Student: The target is a helicase associated domain-containing protein from Gordonia, possibly just one domain of it.

Target sequence: MSSYEKRFEAGIAHLHRYVAVHGSSSPPHGSMINGFRVGSWVGSRRTEYRGGRLSAERIRRIETEFPDWRWTIRTRT

Starting binder: QPFKSEEEAKREAERIAEELLEKNGGFSAEQRAEVRKMVREVFANPNMRNPTPDTFRRIIESIIAAFAQ

All structures and binding outcomes here are computational predictions, and none has been measured.

What would you expect from S62A in the binder?

Tutor: Expect weaker binding, likely. S62, on binder helix 3, hydrogen bonds to the target's E9 and R61 and rests against its I12 and A13. Alanine lacks the hydroxyl for those bonds, which may explain the loss, though the variant's placement on the target is uncertain. The starting binder remains our working design.

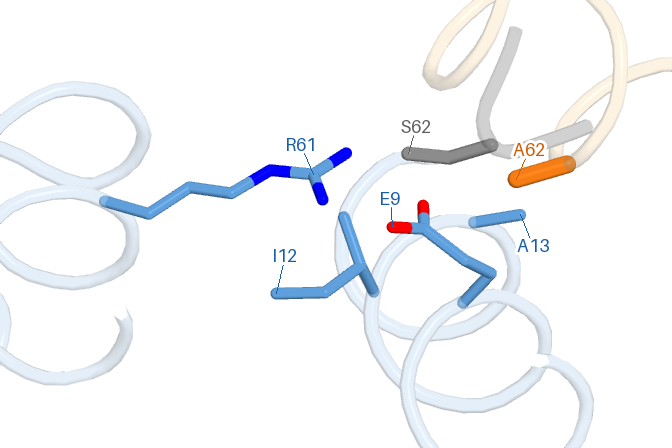
S62A is shown with the old side chain in gray, the new one in orange, and target E9, I12, A13 and R61 in blue. Only one of the repeated predictions is pictured each time, with dashes for its possible hydrogen bonds; only those that persist from model to model count as bonds in the text.

Student: Can a variant with E41R, T55L and S62A out-bind the working design?

Tutor: No, it is predicted to fall short. E41, on binder helix 2, forms a salt bridge with target R17, so arginine would bring two positive charges together. Binder T55, on helix 3, only grazes target T64 and E65, and the S62 hydroxyl is gone again. Without a reliable complex, the effects can't be separated.

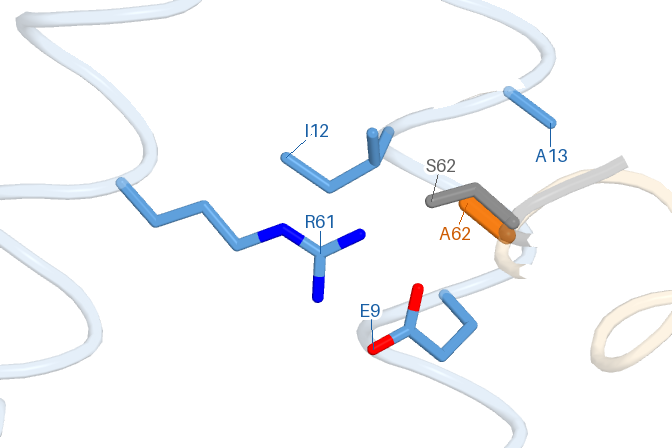
S62A is shown near target E9, I12, A13 and R61, with the variant overlaid on the earlier pose.

Student: Is the E41F variant worse at binding than the working design?

Tutor: Yes, it is computed to be worse. Phenylalanine has no charge to pair with target R17. Where the ring would settle is unclear, but losing the salt bridge is a plausible cause.

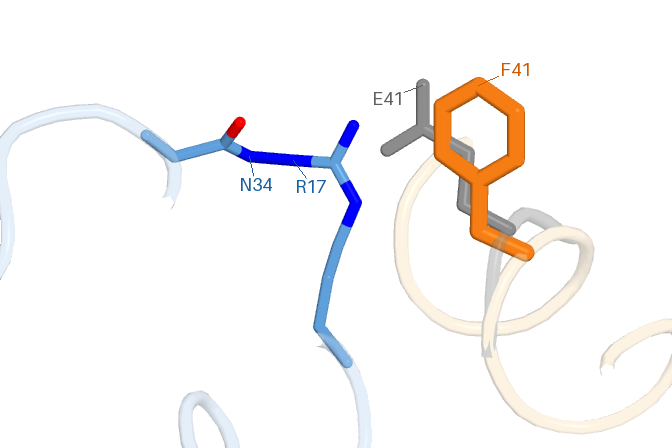
E41F is overlaid on the earlier pose beside target R17 and N34.

Student: True or false: E41K, R49Y and R58S together would favor binding.

Tutor: False; they are predicted to disfavor it. Lysine reverses the charge facing target R17. Binder R58, on helix 3, lies against target R61 and forms a salt bridge with target E65, which serine can't do. Binder loop residue R49 has no consistent contact. Both salt bridges are presumably lost, though no dependable complex emerges.

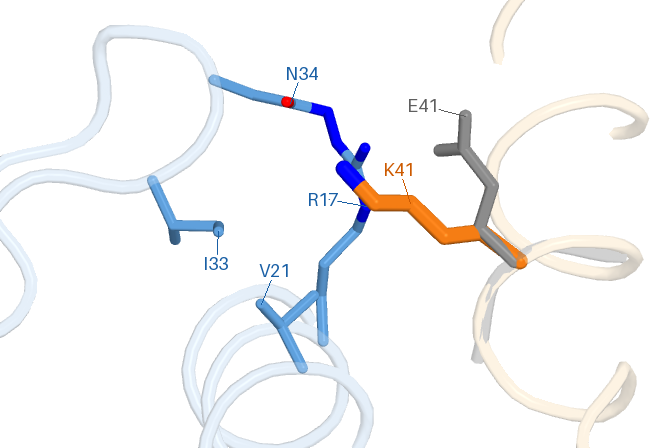
E41K is overlaid on the earlier pose near target R17, V21, I33 and N34.

Student: What would you expect from P2G?

Tutor: Expect roughly unchanged binding. This position sits in a loop at the binder's N-terminus, where neither proline nor glycine steadily engages the target. The mutation isn't kept.

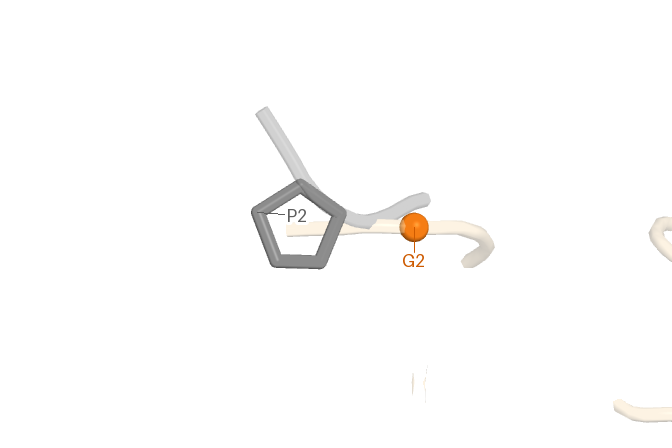
P2G is shown with no target residue close enough to draw.

Student: Can V42I out-bind the working design?

Tutor: No, the prediction is a tie, so valine stays. V42, on binder helix 2, nestles against target H16 and R17. Isoleucine is similarly branched and hydrophobic, which may be why little changes, but its own contacts can't be assigned reliably.

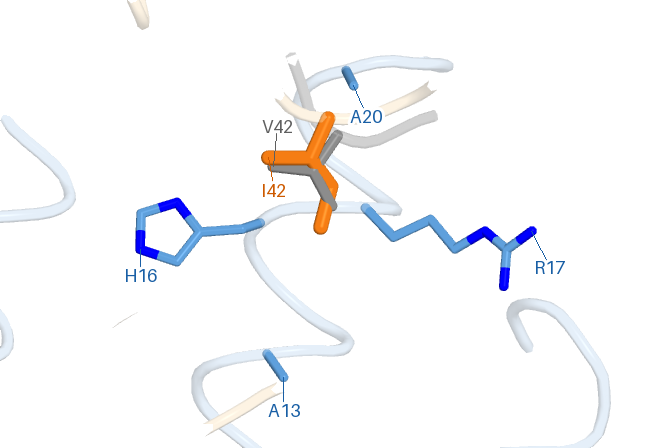
V42I is shown with target A13, H16, R17 and A20.

Student: Is the A65I variant worse at binding?

Tutor: No, it is predicted to be far better. A65, on binder helix 3, touches target M1 and E9. Isoleucine keeps both and also reaches target K6. Lysine and glutamate have hydrocarbon stems beneath their charged tips, and the larger side chain probably covers that nonpolar surface more fully. A65I joins the working design.

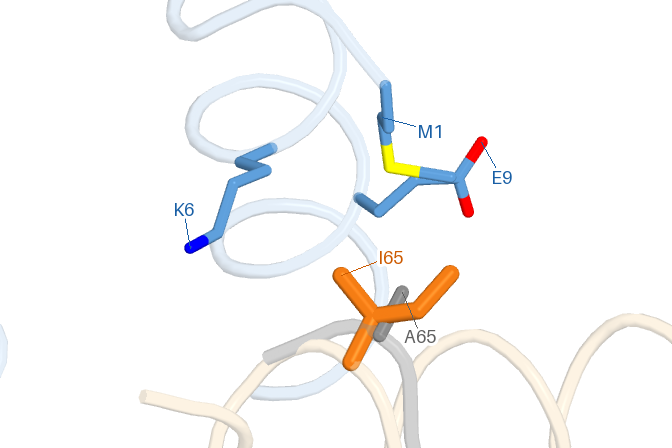
A65I is shown with target M1, K6 and E9.

Student: True or false: adding M38F, N45S and N50A would favor binding.

Tutor: True, according to the prediction, and all three carry forward. On binder helix 2, F38 covers target A13, H14 and R17 as methionine does, perhaps more snugly with its rigid ring. In the binder's loop, N45 by now only leans on target A20, while S45 also hydrogen bonds to that residue's backbone. Binder position 50 has no lasting contact either way.

The binder's unchanged N47 gains hydrogen bonds to the backbone of target V19 and A20, plus contact with target G23. The loop may be seating better, but no single mutation can take the credit.

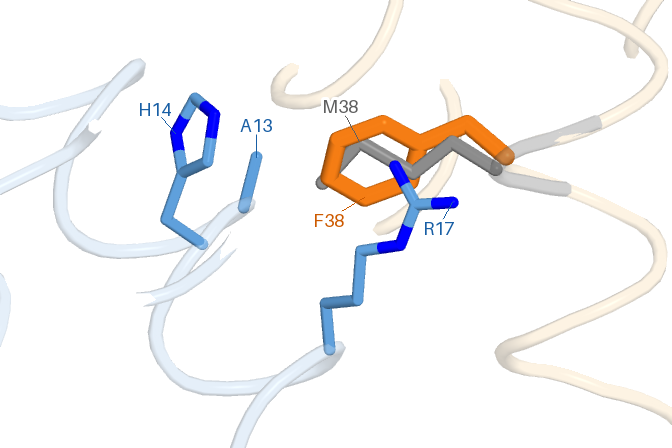
M38F is shown with target A13, H14 and R17.

Student: What would you expect from S62A on this working design?

Tutor: Expect roughly unchanged binding this time. Alanine gives up the hydrogen bonds to target E9 and R61 but sits against target E9, I12 and A13. Possibly the improved contacts elsewhere make the hydroxyl dispensable: a mutation's effect can depend on the rest of the binder. Serine stays.

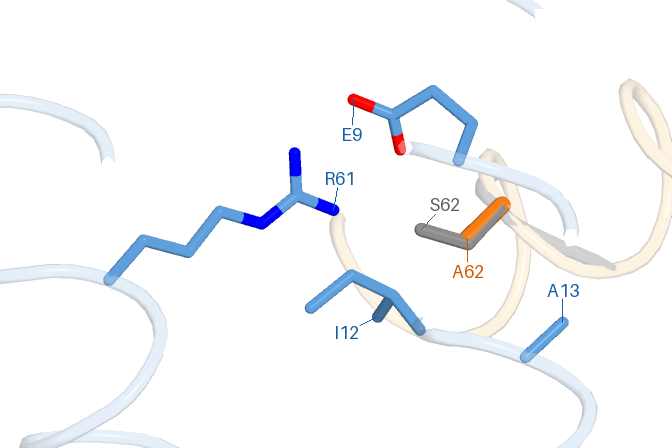
S62A is shown with target E9, I12, A13 and R61.

Student: Can a variant with K37V, F38Y and A66I out-bind the working design?

Tutor: No, its predicted binding falls far short. On binder helix 2, V37 loses lysine's faint touch on target R17, and Y38 keeps R17 but leaves target A13 and H14. On binder helix 3, I66 extends beyond alanine's partner, target A10, onto those same A13 and H14. Binder I65 also loses target K6. The enlarged residues at 38 and 66 may be competing for one patch.

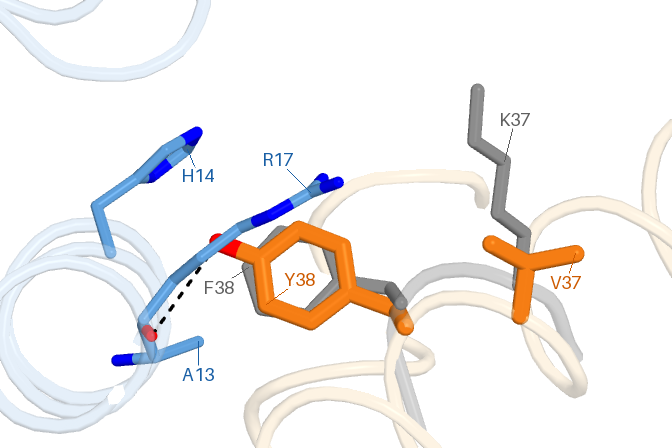
F38Y and K37V are shown with target A13, H14 and R17.

Student: Is a variant with F38Y, S45I and I63T worse at binding?

Tutor: Yes, far worse in the prediction, with no trustworthy bound arrangement. Tyrosine adds a hydroxyl to the ring facing target A13, H14 and R17. Isoleucine can't make serine's side-chain hydrogen bond to target A20. Binder I63, on helix 3, only brushes target A13, so threonine might instead disturb the binder's own packing. Any of these could contribute.

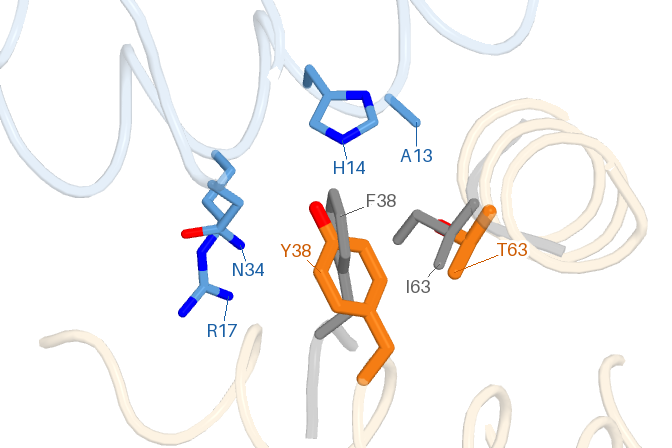
F38Y and I63T are shown with target A13, H14, R17 and N34.

Student: True or false: R49F, R58W and Q69E would favor binding.

Tutor: False; they are expected to disfavor it strongly. The binder's loop residues R49 and Q69 just skim target P67 and K6, respectively, while binder R58 lies against the like-charged target R61. Tryptophan removes that repulsion but may be too bulky. The modelled complex is too uncertain to identify a cause.

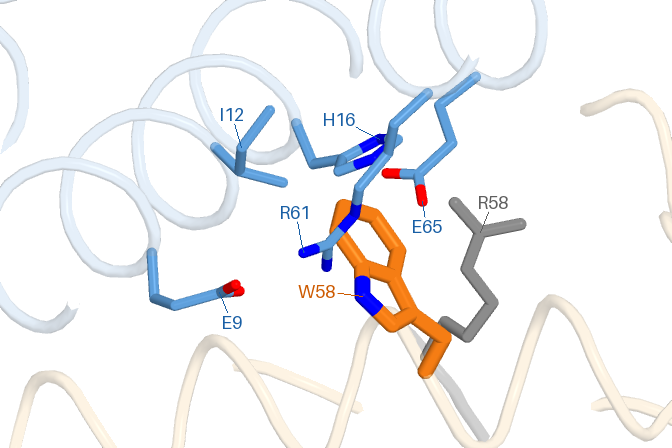
R58W is overlaid on the earlier pose among target E9, I12, H16, R61 and E65.

Student: What would you expect from I59L?

Tutor: Expect much weaker binding, likely. At this position on binder helix 3, both side chains touch target H16, but with leucine the binder's S62 loses contact with target A13. Leucine branches one carbon farther from the backbone, which might shift how the helix sits. The contacts don't fully explain so large a drop.

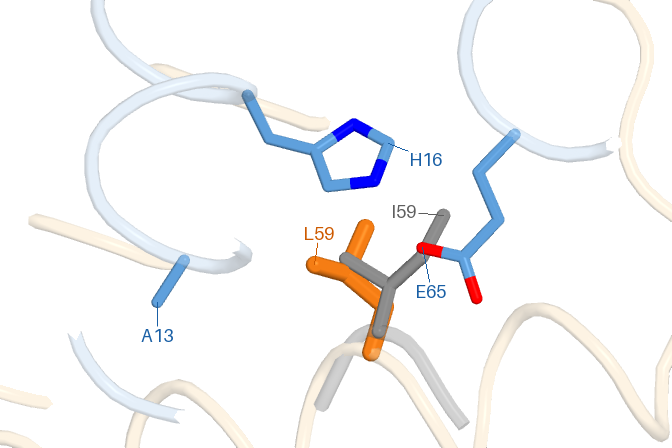
I59L is shown with target A13, H16 and E65.

Student: Can a variant with F38I, E41D and S45I out-bind the working design?

Tutor: No, it is computed to fall far short. Binder position 38 loses the ring covering target A13, H14 and R17. Aspartate keeps the negative charge but has less reach toward target R17, and I45 lacks the hydroxyl that bonds to target A20. These are only suspects, since the variant has no convincing placement.

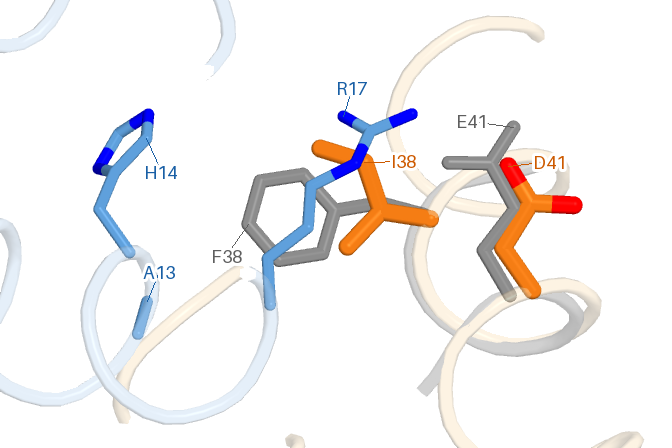
F38I and E41D are overlaid on the earlier pose near target A13, H14 and R17.

Student: Is a variant with F38L, E41D and A66L worse at binding?

Tutor: Yes, it is predicted to be far worse. Its contacts are unresolved, but L38 lacks the flat face that lies on the target helix, D41 may strain to reach target R17, and L66 may crowd the spot where alanine meets target A10.

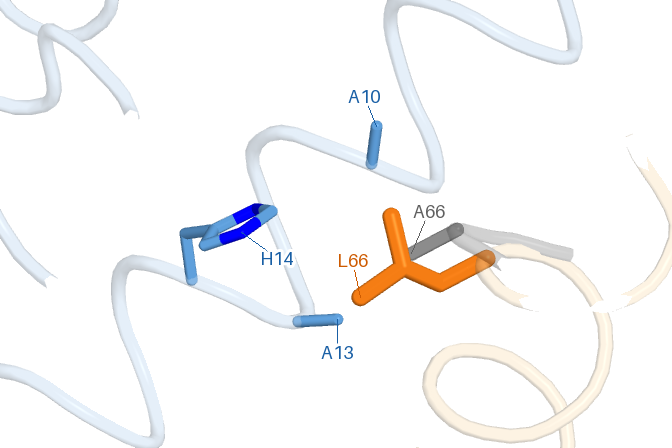
A66L is shown with target A10, A13 and H14.

Student: True or false: F67V would favor binding.

Tutor: True, predicted binding improves, and F67V enters the working design. Neither side chain at this site on binder helix 3 holds a contact with the target, yet E34, on binder helix 2, gains a salt bridge with target R17. The effect seems indirect; perhaps the smaller residue lets the binder's helices settle differently.

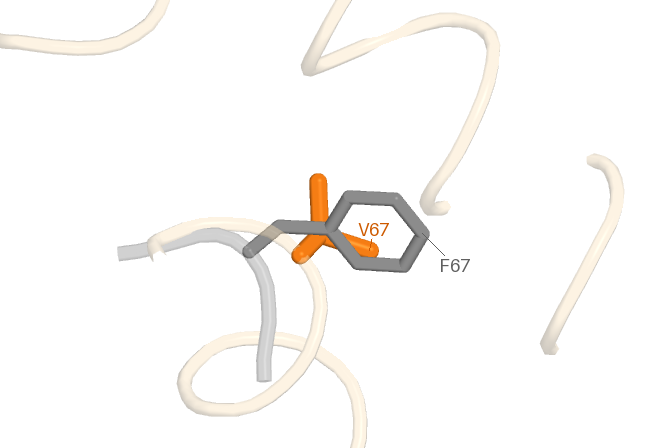
F67V is shown with no target residue near enough to draw.

Student: What would you expect from R58D?

Tutor: Expect about the same binding. Binder R58 sits by the positive target R61 and no longer has its starting salt bridge to target E65. Aspartate makes a backbone hydrogen bond to R61, and binder S62 regains contact with target I12, but the new negative charge lies near E65. One repulsion apparently replaces another, and arginine stays.

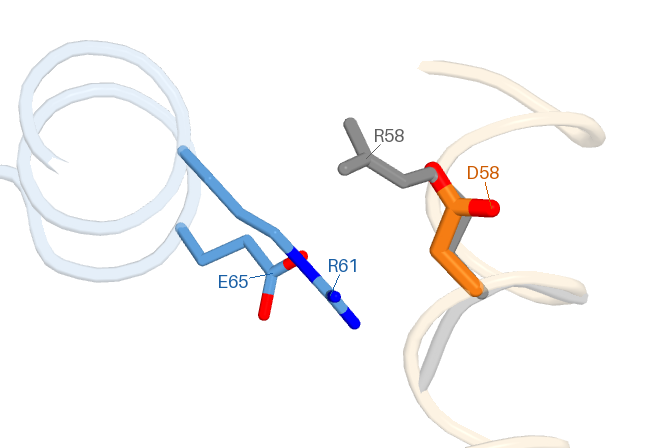
R58D is shown with target R61 and E65.

Student: Can F38K out-bind the working design?

Tutor: No, it falls far short in the prediction. A flexible, positive side chain replaces the ring on target A13, H14 and R17. No clear bound position emerges, but lysine probably sacrifices hydrophobic packing and repels R17. Phenylalanine stays.

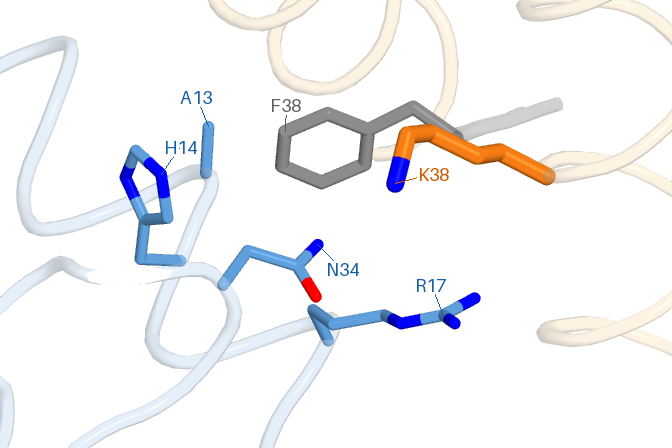
F38K is shown with target A13, H14, R17 and N34.

Student: Which design is best overall?

Tutor: The one carrying M38F, N45S, N50A, A65I and F67V. It is predicted to bind far better than the starting binder, and its interface is modelled with confidence.

Final binder: QPFKSEEEAKREAERIAEELLEKNGGFSAEQRAEVRKFVREVFASPNMRAPTPDTFRRIIESIIIAVAQ

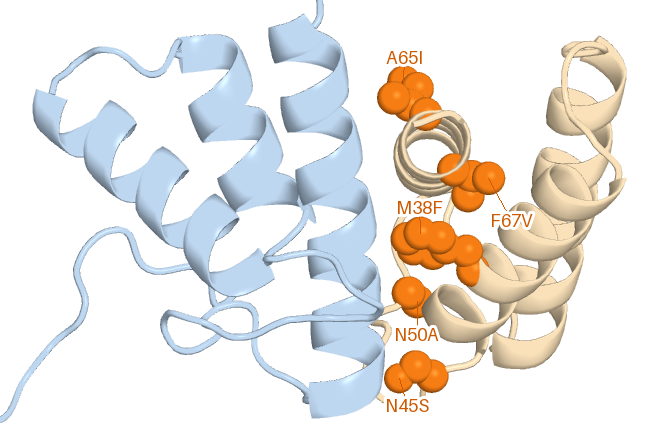
The final complex is shown with the target in pale blue, the binder in pale orange and the changed side chains as orange spheres.

Student: So what does this target want from a binder?

Tutor: The predictions favor closely fitted hydrophobic side chains along the target helix that runs through K6, A13 and R17. The clearest gain is isoleucine at binder position 65, against target M1, K6 and E9. Alongside it, binder F38 covers target A13, H14 and R17, binder V42 and I59 meet target H16, and the binder's small A66 meets target A10.

Around that core, they favor glutamates at binder positions 34 and 41 to pair with target R17, and hydrogen bond donors, the binder's S45 and N47, for the target backbone around V19 and A20. Binder position 58 accepts arginine or aspartate, and position 62 tolerates alanine in the improved design but not in the starting one.

They argue against lysine at binder position 38, leucine at 59 and losing the negative charge at 41. Tyrosine, leucine or isoleucine at 38, aspartate at 41, isoleucine at 45 and bulk at 58 or 66 also look risky, though that evidence comes only from combined mutations.